The target is a type II toxin-antitoxin system RelE/ParE family toxin from Alphaproteobacteria.

Target sequence: MSRAVLAPIAERDLLQIVRWIAQDNPAVAMAFRDALNDIATSIGNHPEIGVVKSCLASPSTRFLTIKGFPYVVVYTTDKTPPLIVRVIHGARDFPEVLRDL

Starting minibinder sequence: SNEKDRFFLRFLVEQARSKAELQKEAYKNGKATKDLRDHLRENLKSVKEMAPPYIEKVGDEELEKELLSAIDEALEVLEKYPPQDE

Predicted starting complex, target first:
């Protein structure tokens, strides 16, 4: 079983999001952690599960919303296992956030 | 009194241990690549870099020892289970 791996920037995204949520509600922060872990497993098993957005990124880059949270996982299938390159708030300006990917 | 910061430190312990488990699992399955190890090493560095403000605020020597040990043990796992694509 291959689980998607977090790039260094995505790891920092995760740590910062968990810290932010935990300041209000640690139980919700645990739910976020569990949801992201489940998504990393799902991406590893089914790299095609996320959506391609051709006007935002290359076809190897896919987007998957974290159910129950306003966050989007951005990952690439160019690597084995797949690489999560960002975890970003869905209200962010995706072209701006992704310009350097 | 620093219950939320203590929660975050325990989360960091879990992150360090998770990286060790990912490396072990990859190695057992013949999928431990140099790229995976490099990413996991950088992930552990991020955990280590984020910890100090929370270690200072919480002041729990047992939890600090547990976190630093988890990070060191995870780094040792990365060396014990070397890449299989080189």
């Amino acid at each position: 079983m291959s689980r998607a791996v977090l790039a260094p920037i995505a790891e920092r995204d995760l740590l910062q999001i968990v810290r932010w949520i935990a300041q209000d509600n640690p139980a919700v922060a645990m739910a976020f952690r569990d949801a992201l872990n489940d998504i990393a497993t799902s991406i590893g098993n089914h790299p095609e599960i996320g959506v391609v957005k051709s006007c935002l990124a290359s076809p190897s880059t896919r987007f998957l919303t974290i159910k129950g949270f306003p966050y989007v996982v951005v990952y690439t299938t160019d690597k084995t296992p797949p690489l999560i390159v960002r975890v970003i708030h869905g209200a962010r300006d995706f072209p701006e956030v992704l310009r350097d990917l | 009194s620093n219950e939320k910061d203590r929660f975050f430190l325990r989360f960091l312990v879990e992150q360090a241990r998770s990286k060790a488990e990912l490396q072990k699992e990859a190695y057992k399955n013949g999928k431990a690549t140099k790229d995976l190890r490099d990413h996991l090493r950088e992930n552990l560095k991020s955990v280590k870099e984020m910890a100090p403000p929370y270690i200072e605020k919480v002041g729990d020597e047992e939890l600090e020892k547990e976190l630093l040990s988890a990070i060191d043990e995870a780094l040792e796992v990365l060396e014990k289970y070397p890449p299989q694509d080189e």

All structures here are computed models, and all binding outcomes are predictions drawn from them, not measurements.

## Mutant 1: Asn43Glu

Asn43, in binder helix 2, hydrogen-bonds to the backbone of target Leu6 and rests against target Glu11. Asn43Glu is strongly disfavored by the calculation. No reliable bound arrangement emerges. Glutamate cannot donate a hydrogen bond as the amide can, and Glu11 may repel it.

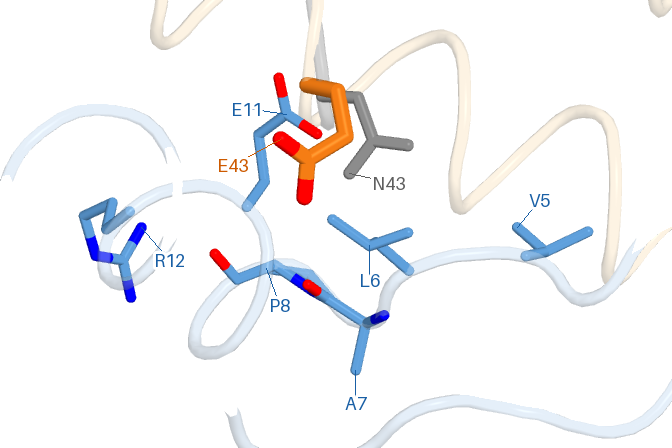
Asn43Glu on the parent's pose near target Leu6 and Glu11, with the old side chain gray, the new one orange and target residues blue. Throughout, dashed lines are the polar contacts of just the one model drawn; the text goes by what most predictions agree on, which may be fewer bonds.

## Mutant 2: Tyr54Lys

Tyr54Lys replaces a binder loop residue that leans on target Arg19. Predicted binding is stronger, and this mutant becomes the parent. Lys54 has no lasting contact with the target, while binder Met50 now reaches target Gln16. The contacts do not clearly explain the gain.

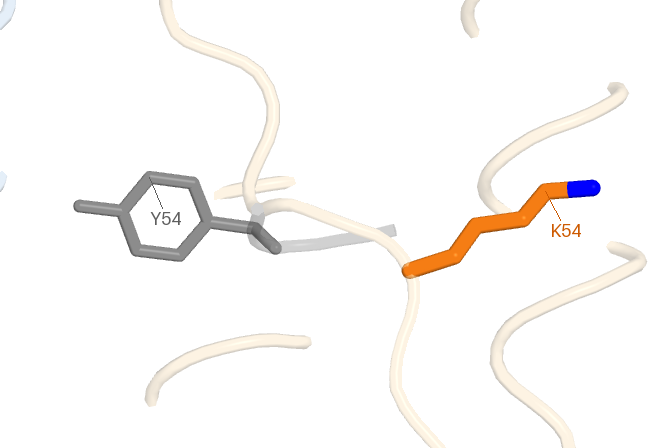
Tyr54Lys with the earlier binder laid onto the new pose and no target residue close enough to draw.

## Mutant 3: Phe8Val

Phe8Val shrinks a side chain in binder helix 1 that covers target Val18 and Arg19. Predicted affinity is much lower. Val8 keeps only Arg19, and binder Met50 loses its target contacts, although others form elsewhere. Valine is probably too short to fill the ring's place against the target helix.

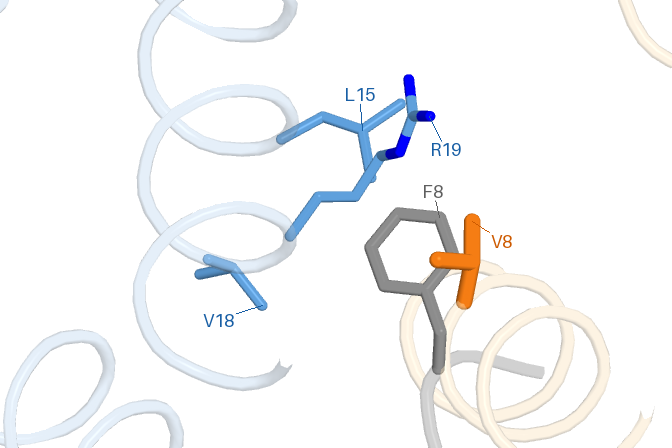
Phe8Val beside target Leu15, Val18 and Arg19.

## Mutant 4: Phe7Thr

Phe7, in binder helix 1, lies on target Ala22, Pro26, Ala29 and Met30. Phe7Thr is predicted to destabilize the complex severely. The binder can no longer be placed with confidence, likely because a small, polar threonine cannot cover this broad hydrophobic patch.

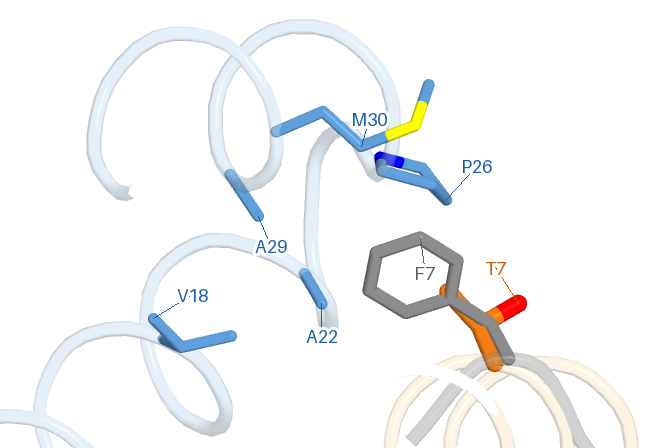
Phe7Thr on the parent's pose, facing target Ala22, Pro26, Ala29 and Met30.

## Mutant 5: Lys31Arg

Lys31Arg alters a binder loop residue that only grazes target Ser2. Predicted affinity is essentially unchanged, and the parent is kept. Arg31 hydrogen-bonds to Ser2, but a bond near the target's chain end may offer little over bonding to water.

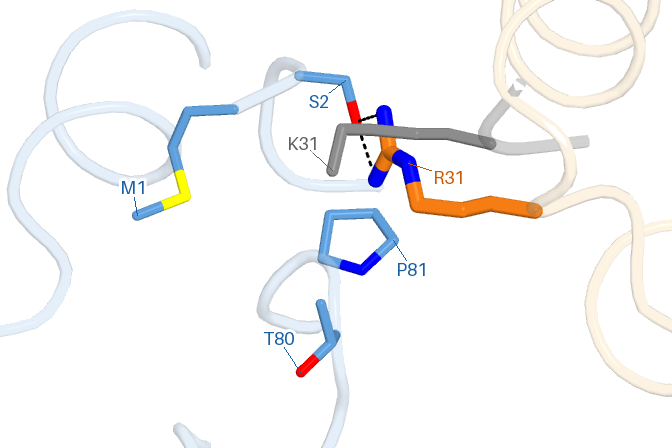
Lys31Arg near target Met1, Ser2, Thr80 and Pro81.

## Mutant 6: Lys19Ile

Lys19, in binder helix 1, forms a salt bridge with target Glu11. With Lys19Ile, predicted binding is far weaker. The binder adopts a different pose, in which Ile19 has no consistent target contact. Glu11 probably needs a polar partner here, which a hydrocarbon side chain cannot supply.

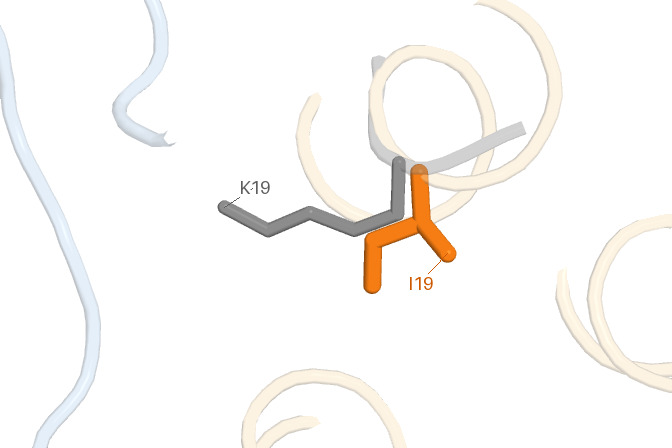
Lys19Ile with the parent laid onto the mutant's pose and no target residue within drawing range.

## Mutant 7: Met50Glu

Met50Glu puts a charge in binder helix 2, where methionine contacts target Leu15 and Gln16. The calculation disfavors it heavily. Glu50 forms a salt bridge with target Arg12 instead, and binder Phe8 loses target Val18. The new charge pair apparently cannot make up for the lost nonpolar cover on Leu15.

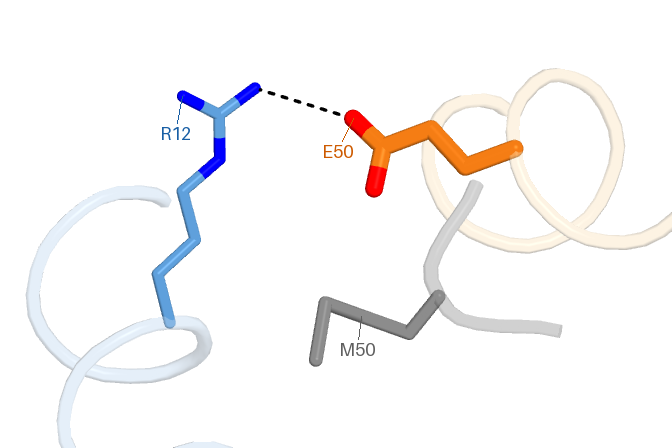
Met50Glu and target Arg12, with the parent laid onto the mutant's pose.

## Mutant 8: Phe8Lys

Phe8Lys exchanges the binder ring on target Val18 and Arg19 for a flexible, charged chain. Predicted affinity is far lower, and the model finds no dependable pose. As with valine, losing the broad ring probably matters, and lysine may also be repelled by Arg19.

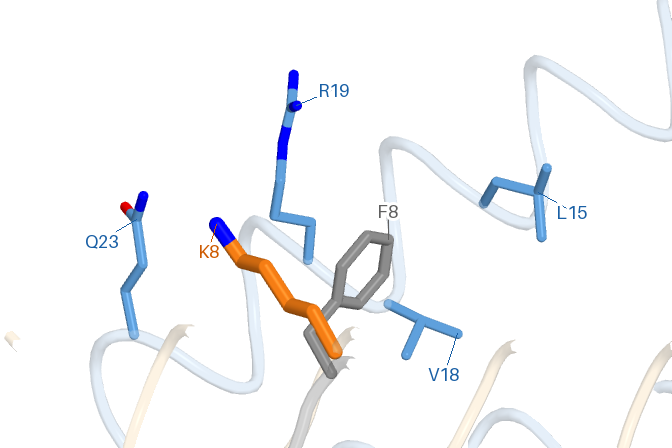
Phe8Lys on the parent's pose near target Leu15, Val18, Arg19 and Gln23.

## Mutant 9: Asn43Lys

Asn43Lys places a positive charge where the binder's amide meets the target's Leu6 backbone and Glu11. The mutation is predicted to destabilize the complex greatly. No convincing pose remains. Since both charges are disfavored, the site likely depends on asparagine's compact size and hydrogen-bond geometry.

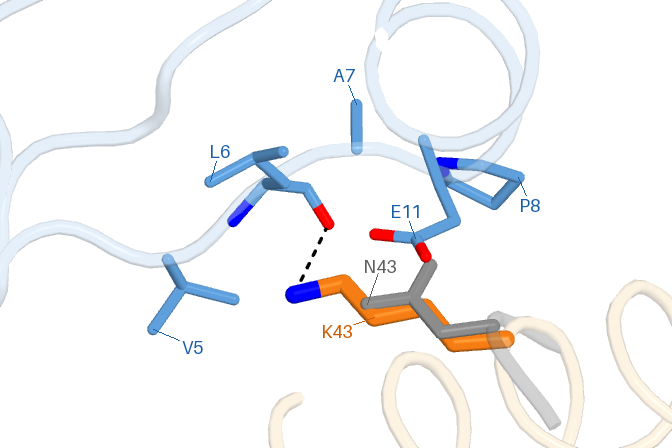
Asn43Lys beside target Val5, Leu6, Ala7, Pro8 and Glu11.

## Mutant 10: Ser46Val

Ser46, in binder helix 2, makes only glancing contact with target Pro8, Glu11, Arg12 and Leu15. Ser46Val is favored by the calculation and joins Tyr54Lys in the parent. Val46 fits against Pro8, Glu11 and Arg12, probably filling a gap beside the proline ring and the carbon stems of the charged residues. Elsewhere, binder Phe11 gains target Met30 and binder Leu12 gains target Leu15, while binder Phe8 loses target Val18.

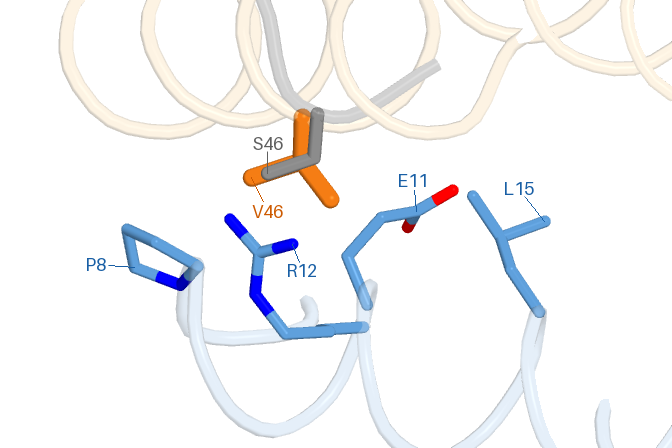
Ser46Val among target Pro8, Glu11, Arg12 and Leu15.

## Mutant 11: Lys54Tyr

Lys54Tyr restores the binder's original loop residue in place of a lysine with no persistent target contact. Predicted binding is about the same, so Lys54 stays. Tyr54 lies against target Arg19 and hydrogen-bonds to it, to no net benefit. Lysine's earlier advantage is not evident with Val46 present, suggesting that it depends on context.

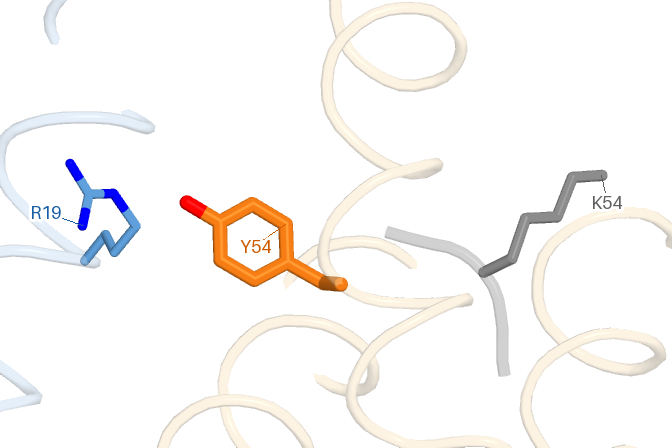
Lys54Tyr and target Arg19, with the parent laid onto the mutant's pose.

## Mutant 12: Asn29Glu

Asn29, in binder helix 1, brushes target Met1. Asn29Glu is neutral in the calculation and is not retained. Glu29 rests on Met1 and hydrogen-bonds to its backbone, but a chain terminus may be too mobile to provide much grip.

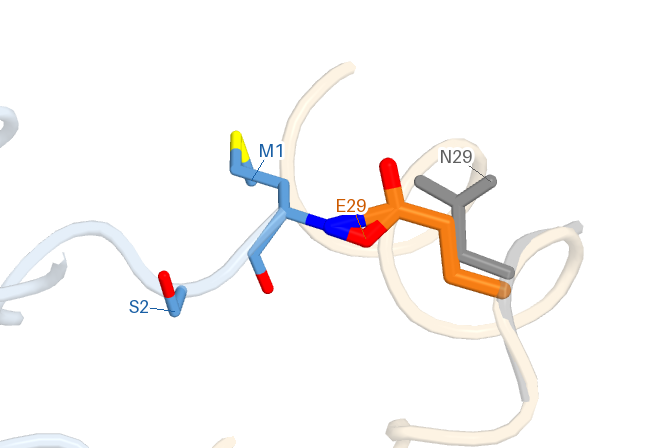
Asn29Glu beside target Met1 and Ser2.

## Mutant 13: Val47Ile

Val47Ile enlarges a residue in binder helix 2 that lightly touches target Glu11 and Leu15. Predicted affinity holds level, and the parent stands. Ile47 touches the same pair just as lightly, so the extra carbon seems to add no useful packing.

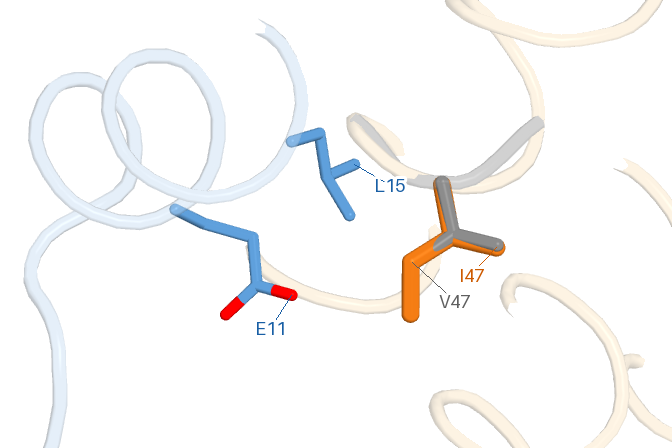
Val47Ile near target Glu11 and Leu15.

## Mutant 14: Glu64Lys

Glu64Lys reverses a charge in binder helix 3, at a position with no regular target contact. The calculation shows no preference, and Glu64 stays. Lys64 is also clear of the target, probably too distant for its charge to matter.

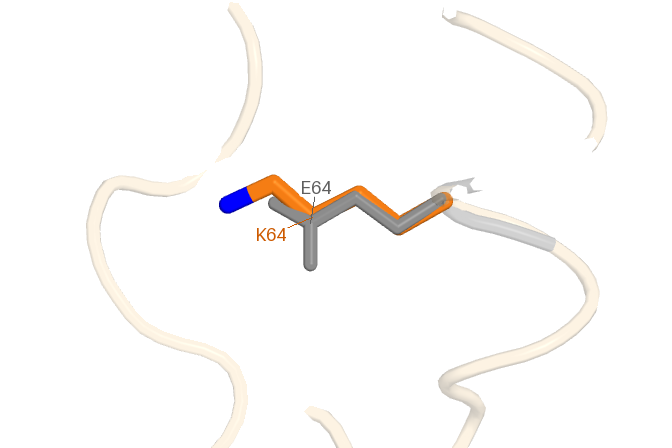
Glu64Lys, with no target residue near enough to show.

## Mutant 15: Met50Leu

Met50Leu puts a branched side chain where the binder's methionine meets target Leu15 and Gln16. Predicted binding is comparable, and Met50 is kept. Leu50 retains Leu15 but not Gln16. Taken with Met50Glu, this suggests that nonpolar contact with Leu15 is the position's main contribution.

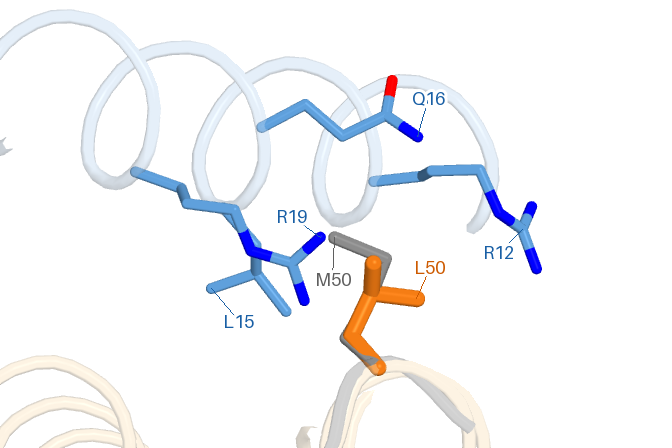
Met50Leu facing target Arg12, Leu15, Gln16 and Arg19.

## Mutant 16: Glu42Asn

Glu42, in binder helix 2, sits against target Pro8. Glu42Asn leaves the predicted stability of the complex much as it is and is not adopted. Asn42 maintains the contact, which apparently does not require a negative charge.

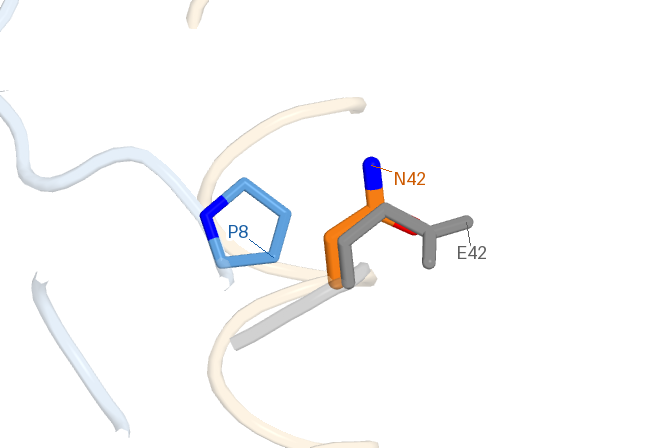
Glu42Asn next to target Pro8.

## Mutant 17: Lys31Thr

Lys31Thr shortens a binder loop residue that, in the current parent, skims target Met1. Predicted affinity is similar, and Lys31 remains. Thr31 just reaches target Ser2, and binder Leu36 picks up target Pro81. With arginine also neutral, this position appears to contribute little.

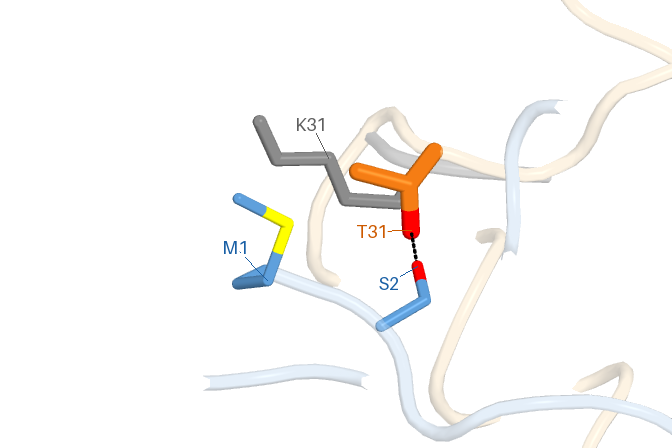
Lys31Thr near target Met1 and Ser2.

## Mutant 18: Phe7Lys

Phe7Lys replaces the binder ring that now covers target Ala22, Pro26 and Met30. Predicted binding is much weaker. Lys7 retains only Pro26. Like threonine, it probably offers too little hydrophobic surface, and its charge is poorly suited to a nonpolar patch.

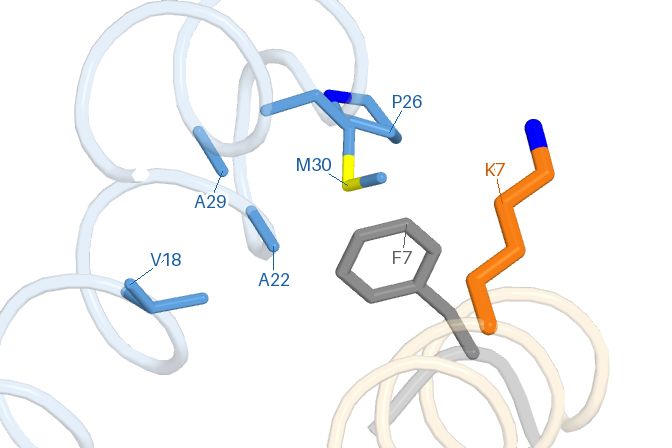
Phe7Lys facing target Val18, Ala22, Pro26, Ala29 and Met30.

## Mutant 19: Lys19His

Lys19His changes the binder residue that is salt-bridged to target Glu11. It is neither favored nor disfavored by the calculation, and the parent is kept. His19 hydrogen-bonds to Glu11, and binder Gln15 adds packing against the same residue. Set beside Lys19Ile, this suggests that a hydrogen-bond donor can stand in for the salt bridge.

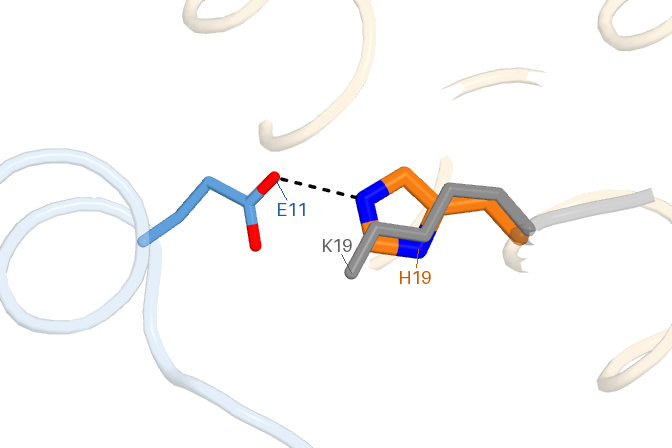
Lys19His beside target Glu11.

## The final design

The best design carries Ser46Val and Tyr54Lys. Its predicted binding is far stronger than that of the starting design, and its interface is modeled with confidence.

Final sequence: SNEKDRFFLRFLVEQARSKAELQKEAYKNGKATKDLRDHLRENLKVVKEMAPPKIEKVGDEELEKELLSAIDEALEVLEKYPPQDE

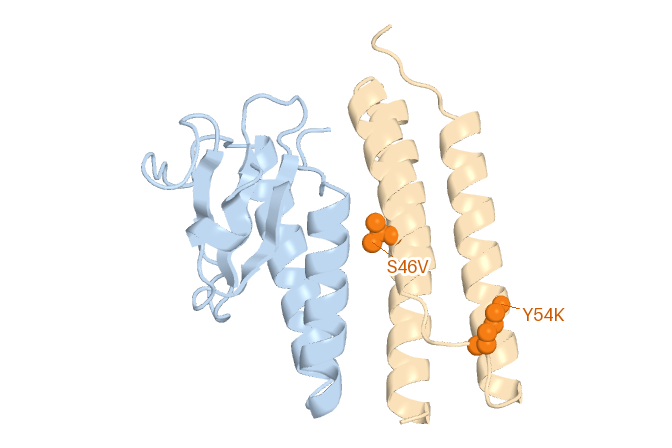
The whole final complex, with the target pale blue, the binder pale orange and the side chains from Ser46Val and Tyr54Lys as orange spheres.

## What the target wants from a binder

The predictions favor hydrophobic cover along the target's helices. Binder positions 7 and 8 do best with phenylalanine among the residues tried, the first over target Ala22, Pro26 and Met30, the second over target Leu15 and Arg19. Methionine or leucine suits position 50, against target Leu15, and valine is preferred to serine at position 46, beside target Pro8. Binder Phe11 also lies in this hydrophobic face, although no mutant tests it.

They also favor specific polar partners: asparagine at binder position 43 for the target's Leu6 backbone, and a donor such as lysine or histidine at position 19 for target Glu11. Lysine at binder position 54 is favored with Ser46 but roughly equals tyrosine with Val46.

The calculations argue against small or charged replacements at binder positions 7 and 8, long charged residues at 43, isoleucine at 19 and glutamate at 50. Added hydrogen bonds to the target's N-terminus bring no predicted gain.